Q: What surface of the target does this binder cover?

A: It lies across strands, a helix and neighbouring loops of an N-terminal domain-containing protein from the Patescibacteria group, where hydrophobic side chains mix with lysine and arginine.

Q: The binder is an antibody Fv, and these are the starting sequences.

Target: MESIKSIIRSNYTGSQVTKQAVAEELERRYGKEEAAKYDPYTNCLTFKQWLANKFRVRKGEKSIQSITFVESKDENGEVIATFPRKIHLFYYLQVEPISN

Starting design: VH: QVQLVESGGGVVRPGRSLRLSCAASGFTFSKYDMNWVRQAPGKGLEWVAYILNNGDISYYRDSVKGRFTISRDDSKNTLYLQMNSLRTEDTAVYYCAREYEVVSKYGNDNIGLGVWGLGTTVTVSS VL: DIVMTQSPLSLSVTPGEPASISCRSSQSDNDFDAYTDADWYLQKPGHSPQLLIYLNSIRFSGVPDRFSGSGSGTEYTLKISRVEAEDVGVYYCMQDTGEEYTFGQGTKLEIK

Predicted structure:
């Protein structure tokens, strides 16, 4: 997966708590050695983020659930509230390159 | 003001082709994923296709896959739908729709169809 | 294929009274492409659809606070606390599964 790392971009700004929760789920699924490779900036992304990097999630894969916060804005673009959102992540072992 | 305007609809026979256009204004077109949604007469909404704002990656509903091609020209702020091998069941009003951008800890994401055009009518009949 | 099933398909409401529309996804929380987010749209007679609620419960800009959304997993609900004449139209839920979007069949709301 060296090539996937070289082209992946993520705007992850999450907390240490969220990162820990994902790492624990990866350890449960793939073991400690694999989970140590987890990098929220490059190898565990949302479905749309994988697509934007020219990868698709393989059929039958299960997401890794996490929590983020979403900003609600008024008609002028001003932030008026922040809401928790359950978000679905996929580890790089769950994706494949999109054929051209 | 944010606006989407569809054009290119018409009446054609089965097996023919049409190309729909959607002219966008009032926002940075290249930042948004774009969609086509259709509505057959007297029926509900049906998603047709979307195209990402990055790398021209697109997805289609199964019934149009291989016949329809969604594309975009960011330099012209225009979304396209090339419809080939048209069938009577493709008869519908076709809407252009822009996803709504949401900012989160995982970066920006396009969620929901926050801006819609007025639609253009495609009629496929013999 | 994922199916979004709306209930009821038709609703007649006295002005000022509440209304509730439900939507159920055939997608499991654990399937690939599993998103638990739903949107709600209103199509007023003779108009294009408009976004009301996204991410299950967040009102889109300009939507009155009498509209609220809730739900998780495979069940989603749109509520109107006091129906007004301008609320007439067809309501659609929609689920984003990552690869495709799927609309419910619609719920027509009329004034009694």
């Amino acid at each position: 997966m060296e090539s996937i790392k070289s082209i992946i971009r993520s705007n992850y700004t999450g907390s240490q708590v969220t990162k820990q929760a994902v790492a624990e789920e990866l350890e449960r699924r793939y073991g400690k050695e694999e989970a140590a490779k987890y990098d929220p900036y490059t190898n565990c992304l949302t479905f749309k983020q994988w697509l934007a990097n020219k990868f698709r999630v393989r059929k039958g894969e299960k997401s890794i659930q996490s929590i983020t916060f979403v900003e609600s804005k008024d008609e002028n673009g001003e932030v008026i509230a922040t809401f928790p959102r359950k978000i679905h992540l996929f580890y790089y072992l769950q994706v494949e390159p999109i054929s051209n | 003001q944010v606006q989407l305007v569809e054009s290119g609809g018409g009446v054609v026979r089965p097996g023919r082709s049409l190309r729909l256009s959607c002219a966008a204004s009032g926002f940075t077109f290249s930042k948004y994923d774009m969609n086509w949604v259709r509505q057959a007469p007297g029926k509900g909404l049906e998603w047709v296709a979307y195209i990402l704002n990055n790398g021209d990656i697109s997805y289609y509903r199964d019934s149009v896959k291989g016949r329809f091609t969604i594309s975009r020209d960011d330099s012209k702020n225009t979304l396209y739908l090339q419809m080939n091998s048209l069938r009577t069941e493709d008869t519908a009003v076709y809407y252009c729709a822009r996803e709504y951008e949401v900012v989160s800890k995982y970066g920006n994401d396009n969620i929901g169809l926050g801006v819609w055009g007025l639609g253009t009518t495609v009629t496929v009949s013999s | 294929d994922i199916v979004m099933t709306q209930s009821p398909l038709s609703l007649s409401v006295t002005p000022g009274e509440p209304a509730s529309i439900s939507c159920r996804s055939s997608q499991s929380d654990n399937d690939f492409d599993a998103y638990t987010d739903a949107d709600w749209y209103l199509q007023k007679p003779g108009h294009s659809p408009q976004l009301l609620i996204y991410l299950n419960s967040i009102r889109f800009s300009g939507v009155p606070d009498r509209f609220s959304g809730s739900g998780s997993g495979t069940e989603y609900t749109l509520k109107i606390s006091r129906v007004e004449a301008e609320d007439v139209g067809v309501y659609y839920c929609m689920q984003d599964t990552g690869e495709e979007y799927t609309f419910g069949q619609g719920t027509k709301l009329e004034i009694k």

How do they meet?

A: Residues are numbered sequentially along each chain, with H: and L: marking the binder's heavy and light chains and no prefix marking the target. CDR-H2 covers Leu51 and Ala52, CDR-H3 reaches Thr68, Val70 and Glu71, and the light chain meets Phe47, Phe83 and Arg85. Nothing here is measured in a lab: the structures are predicted, and each effect is judged from the computed interface.

Q: The first trial makes H:Y106H/L:A34L/L:Y35D. What happens?

A: Predicted binding is essentially unchanged. In CDR-H3, histidine keeps the backbone hydrogen bond to Gln49 and bonds to Thr68, but gives up tyrosine's contacts with Tyr12, Ser66 and Leu89. In CDR-L1, L:Leu34 rests against His88 and Phe90, while L:Asp35 leaves Phe47 and takes over the backbone bond to His88. Gains may offset losses.

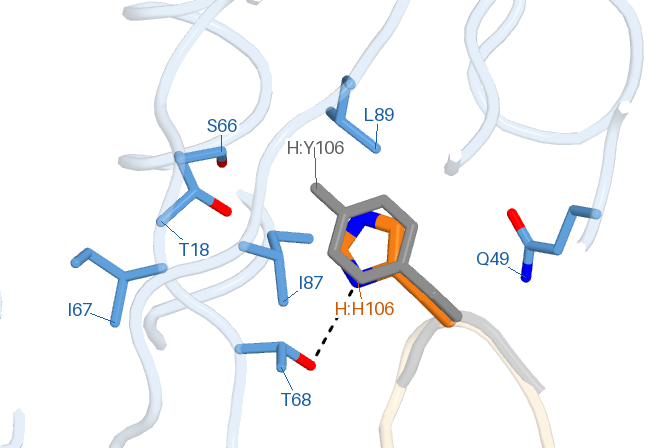
H:Y106H is shown near Gln49, Thr68 and Ile87, with the old side chain gray, the new one orange and target residues blue. Only one of the repeated predictions is pictured each time, with dashes for its possible hydrogen bonds; the discussion ignores those that don't recur across predictions.

Q: What about H:V103A/L:D37N?

A: Predicted affinity stays about level. H:Ala103 keeps valine's bond to Glu71, which runs between backbones. L:Asn37 still touches Arg85 but lacks the charge for aspartate's salt bridge. The pose shifts, bringing H:Tyr50 and H:Leu52 against Lys48, which may compensate.

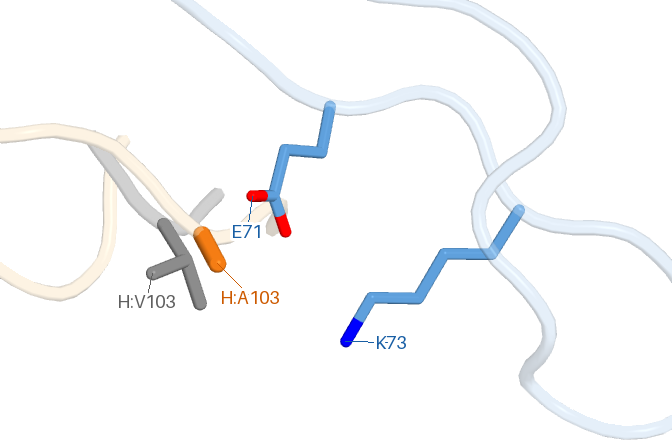
H:V103A is shown beside the target's Glu71 and Lys73.

Q: And H:V103E/L:D29S?

A: Predicted binding is reduced. Originally H:Val103 bonds to Glu71, and L:Asp29 has no consistent partner. Glutamate might be repelled by Glu71, but the mutant cannot be placed reliably, so that is conjecture.

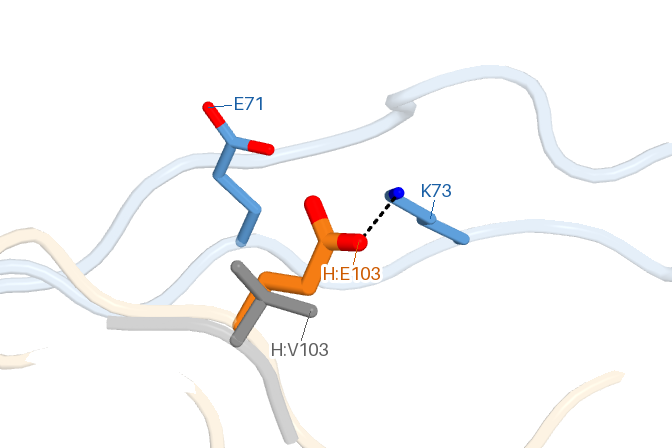
H:V103E is shown with the target's Glu71 and Lys73.

Q: How does L:D29E/L:F32Y fare?

A: There is little change in predicted affinity. L:Phe32 only grazes the stretch around Val57, whereas tyrosine settles against Phe47, Val57 and Lys59 and hydrogen-bonds to the Val57 backbone. L:Glu29 finds no lasting contact, and H:Tyr106 loses its bond to Ser66. A closer local fit need not improve the whole interface.

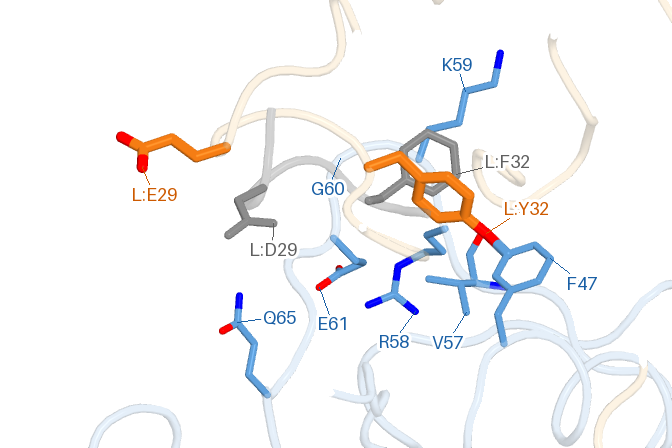
L:F32Y and L:D29E appear with the target's Phe47, Val57 and Lys59.

Q: What comes of H:E99D/H:S104M/L:F32Q?

A: Predicted affinity is lower. H:Glu99 originally forms a salt bridge with Lys48, H:Ser104 sits against Thr68, and L:Phe32 skims the surface. Aspartate may be too short or methionine too bulky, but there is no dependable model of this complex to decide from.

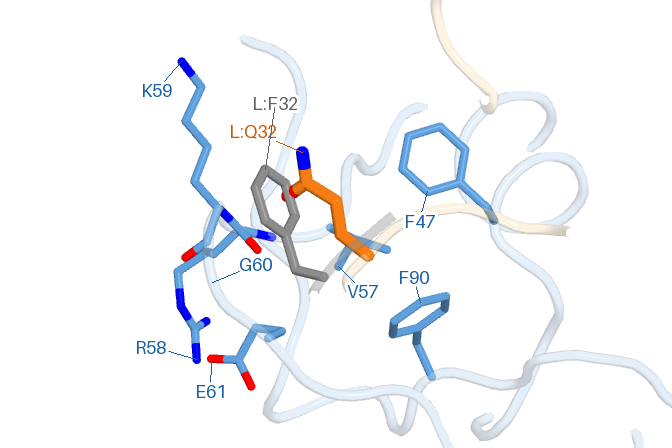
L:F32Q is shown with the target's Phe47, Val57 and Phe90.

Q: What does H:Y106H/L:F32S do?

A: It leaves predicted binding about the same. This time histidine keeps tyrosine's packing against Tyr12, Thr68, Ile87 and Leu89, suggesting that a smaller ring can serve here. L:Ser32, like the phenylalanine, makes only glancing contact.

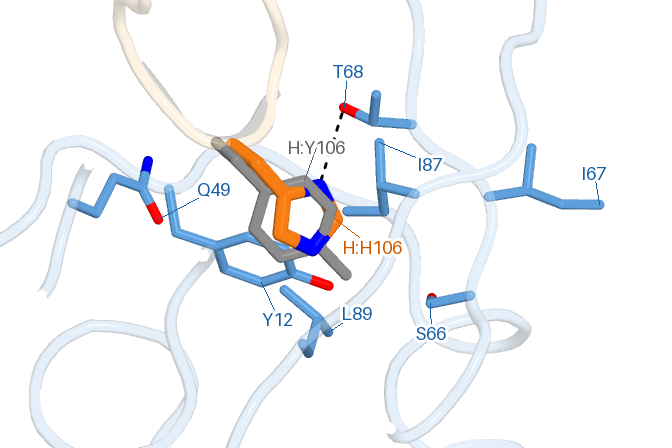
H:Y106H appears among the target's Tyr12, Thr68, Ile87 and Leu89.

Q: And H:V102M/L:F32N/L:T36Y?

A: Predicted affinity hardly moves. H:Met102 keeps valine's contact with Val70 and extends to Arg85, while H:Asp109 loses its salt bridge to that arginine. L:Asn32 draws closer to Val57 and Glu61, but L:Tyr36 lacks even threonine's faint contact with Lys86 and His88. These changes may cancel.

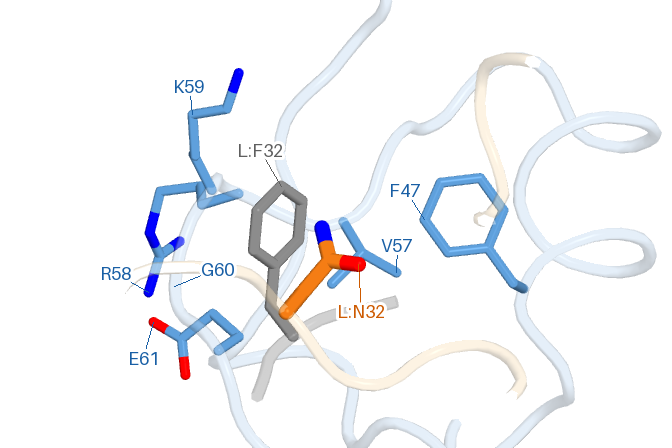
L:F32N is shown near the target's Val57 and Glu61.

Q: How about H:K105R/L:N30D/L:F32Y?

A: Predicted binding is again roughly unchanged, so the starting antibody remains the working design. H:Arg105 preserves lysine's backbone bonds to Thr13 and Thr68 and adds contact with Phe69. L:Tyr32 repeats its packing and its bond to Val57, while L:Asp30 stays peripheral.

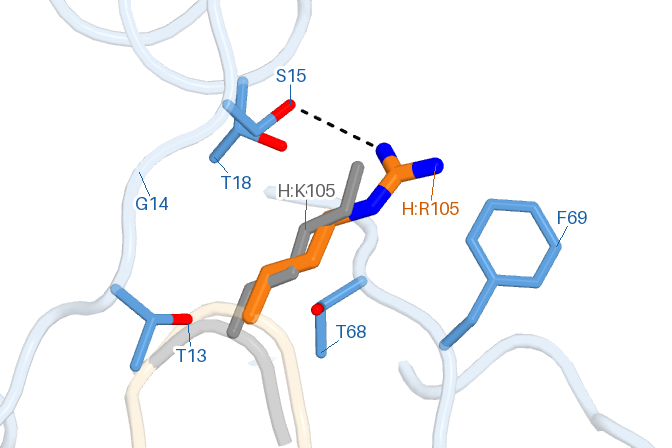
H:K105R appears with the target's Thr13, Thr68 and Phe69.

Q: What happens with H:Y59F/L:S61Y?

A: Predicted affinity is higher, and both mutations enter the working design. In CDR-H2, H:Phe59 still covers Leu51 without the hydroxyl. In CDR-L2, serine scarcely reaches the loop residues Asp74 and Glu75, whereas the larger L:Tyr61 lies against both. H:Tyr100 also gains a bond to the Lys73 backbone, and H:Leu52 meets Ala52. The added coverage plausibly helps, though neither mutation is tested alone.

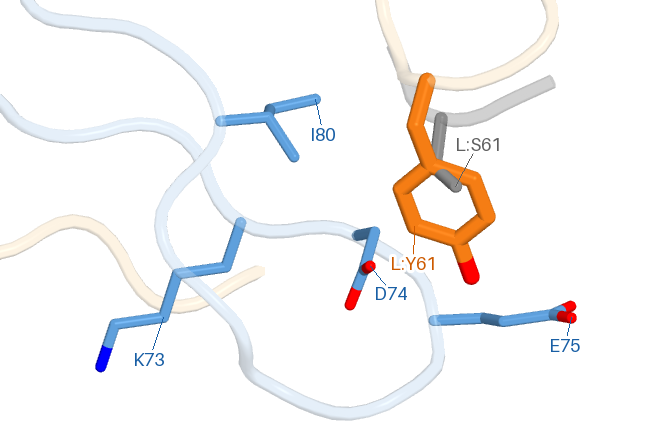
L:S61Y is shown with the target's Lys73, Asp74, Glu75 and Ile80.

Q: From there, what does H:N110P/L:T97I/L:G98I do?

A: It reduces predicted binding. In CDR-L3, L:Ile98 presses against Phe47, which glycine only brushes, while L:Ile97 loses threonine's slight contact with it. H:Pro110 just reaches Lys48, where asparagine has no regular partner. These contacts do not explain the decline; proline or the loss of glycine might strain the loops.

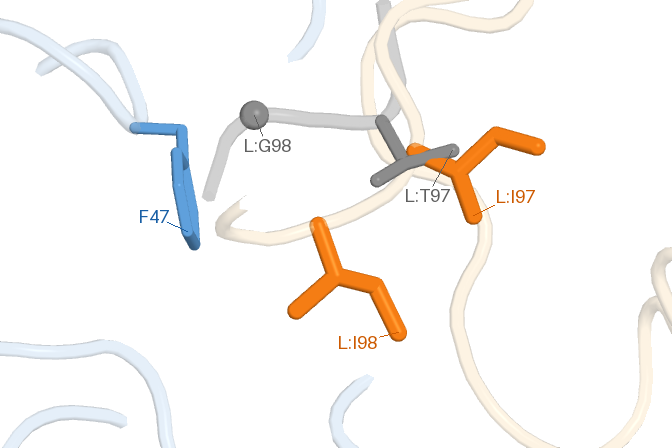
L:G98I and L:T97I appear near the target's Phe47, with the old binder laid onto the new pose.

Q: And H:L52F/H:F59D/H:E101F?

A: The result is lower predicted affinity. H:Phe52 keeps leucine's contacts with Leu51 and Ala52, and H:Phe101, like the glutamate, has no stable partner. H:Asp59 trades packing on Leu51 for a salt bridge to Arg56, while L:Glu99 loses its own bridge there. Hydrogen bonds to Ala52 and Ser66 also disappear. Uncovering a hydrophobic residue merely to swap salt bridges may be a poor exchange.

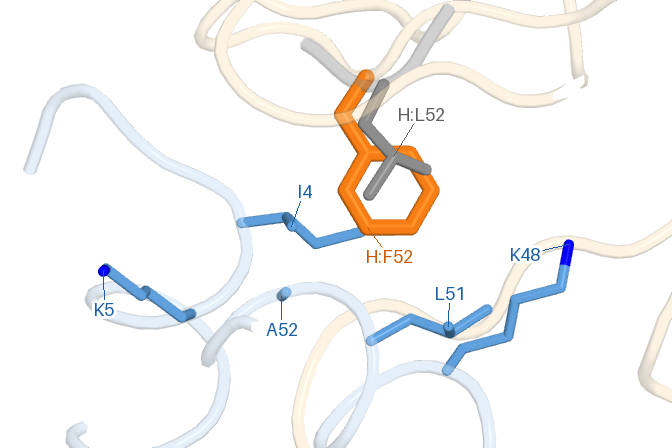
H:L52F is shown beside the target's Lys48, Leu51 and Ala52.

Q: How does H:V103L/H:G107L/L:D37Y compare?

A: Predicted affinity is about equal to the working design's. H:Leu103 keeps the Glu71 bond and reaches Lys73, while H:Leu107 gains packing on Thr68 and Ile87. L:Tyr37 lies against Arg85, which aspartate now only grazes, and bonds to the Lys86 backbone. Losses, including the H:Asp109 salt bridge to Arg85, may balance these gains.

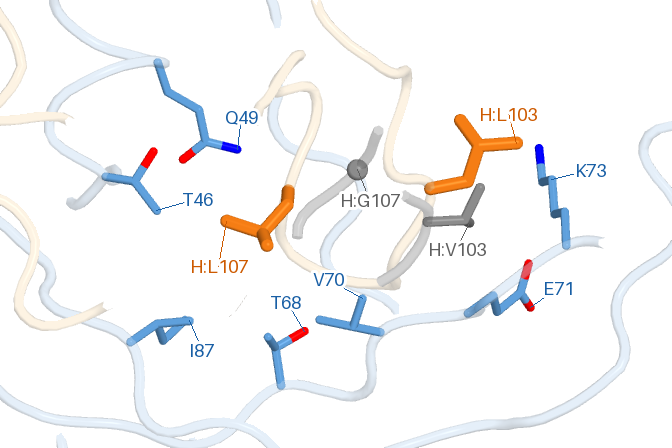
H:V103L and H:G107L appear with the target's Thr68, Glu71, Lys73 and Ile87.

Q: What about H:F59Y/H:E101Q?

A: Predicted binding is reduced. The restored tyrosine touches Leu51 as phenylalanine does, and H:Gln101 remains unengaged. Elsewhere, H:Lys105 loses its backbone pairing with Thr13, and H:Tyr106 its bond to Ser66. H:Glu101 may support CDR-H3 indirectly, but both trials that replace it also replace H:Phe59, so the effects cannot be separated.

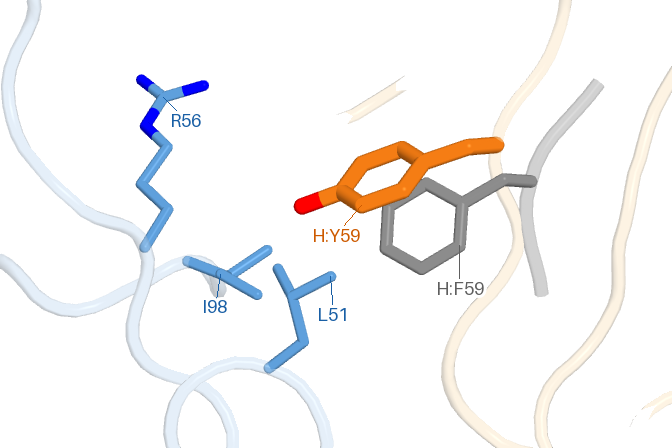
H:F59Y is shown with the target's Leu51, Arg56 and Ile98.

Q: What comes of L:F32Y/L:D37E/L:I58Q?

A: Predicted affinity is much higher, and all three mutations join the working design. L:Phe32 by now contacts Phe47, Val57 and Phe90; tyrosine exchanges Phe90 for Lys59 and bonds to the Val57 backbone. The longer L:Glu37 forms a salt bridge with Arg85, and L:Gln58 retains isoleucine's contact with Phe83. CDR-H3 also gains contacts with Ser72 and Thr18. Earlier trials containing L:F32Y bring no gain, so the credit stays with the combination.

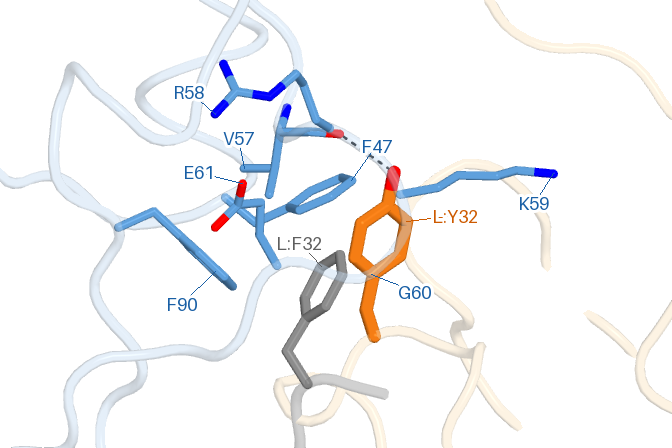
L:F32Y appears with the target's Phe47, Val57, Lys59 and Phe90.

Q: And H:V103K/H:Y106G/L:D33G?

A: Predicted binding is greatly reduced. H:Gly106 has no ring to pack among Tyr12, Thr68, Ile87 and Leu89, and the bonds to Gln49 and Ser66 vanish. L:Gly33 loses aspartate's contact with Lys62 and its bonds to Ser63. H:Lys103 preserves the Glu71 bond, so the two glycines are the likelier causes.

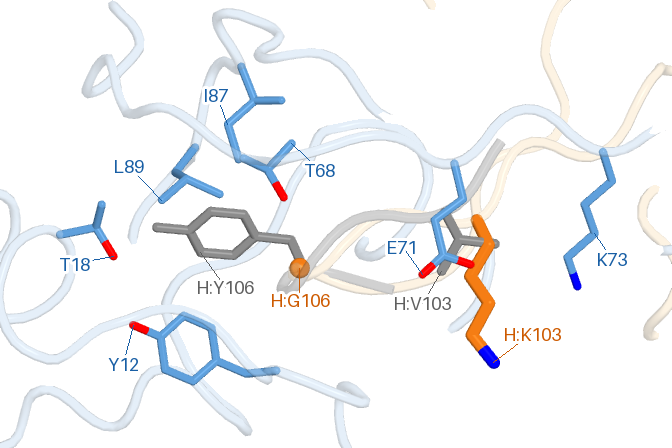
H:Y106G and H:V103K appear with the target's Tyr12, Glu71, Ile87 and Leu89.

Q: What does H:K105R/H:N108D/H:D109E do?

A: Predicted binding is effectively unchanged. H:Arg105 still pairs with the Thr13 backbone, H:Glu109 maintains the Arg85 salt bridge, and H:Asp108, like asparagine, has no steady partner. Conserving charge at the contacting positions seems to be tolerated.

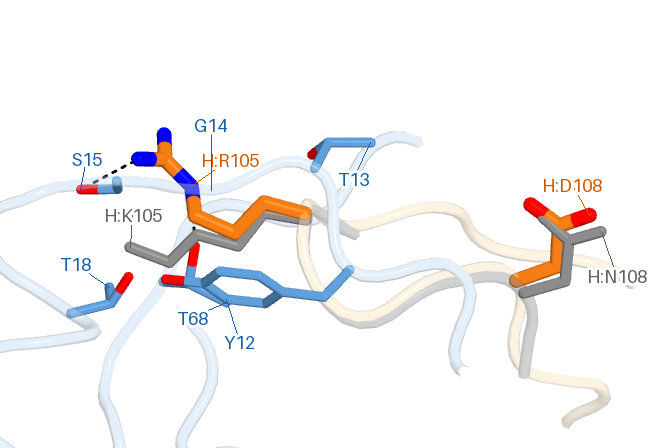
H:K105R and H:N108D appear with the target's Thr13, Thr18 and Thr68.

Q: Which design is best overall?

A: The one carrying H:Y59F/L:F32Y/L:D37E/L:I58Q/L:S61Y. Its predicted affinity is much higher than the starting antibody's, and its interface is modelled with moderate confidence.

Final design: VH: QVQLVESGGGVVRPGRSLRLSCAASGFTFSKYDMNWVRQAPGKGLEWVAYILNNGDISFYRDSVKGRFTISRDDSKNTLYLQMNSLRTEDTAVYYCAREYEVVSKYGNDNIGLGVWGLGTTVTVSS VL: DIVMTQSPLSLSVTPGEPASISCRSSQSDNDYDAYTEADWYLQKPGHSPQLLIYLNSQRFYGVPDRFSGSGSGTEYTLKISRVEAEDVGVYYCMQDTGEEYTFGQGTKLEIK

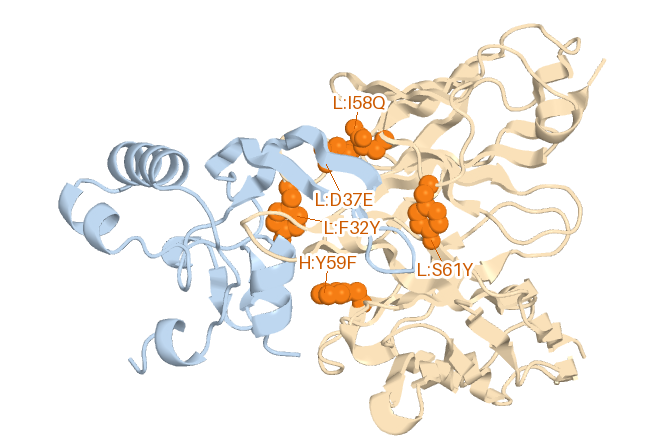
The whole complex shows the target in pale blue, the binder in pale orange and the changed side chains as orange spheres.

Q: What does this target want from a binder?

A: The predictions favor a ring at H:106, either tyrosine or histidine, against Thr68 and Ile87, alongside backbone bonds from H:103 to Glu71 and H:105 to Thr13. They favor hydrophobic cover for Leu51 from H:Leu52 and H:Phe59, and acidic side chains that reach Arg85, as L:Glu37 and H:Asp109 do. The best design also has tyrosines at L:32 and L:61, meeting Val57 and the Asp74 loop, and L:Gln58 against Phe83, although these are supported only in combination.

They disfavor combinations that strip H:106 and L:33 to glycine, put an acid at H:59 or H:103, shorten H:Glu99 while enlarging H:Ser104, or introduce proline and branched residues at H:110, L:97 and L:98. Added contacts often leave predicted binding unchanged, so each should be weighed against what is lost elsewhere.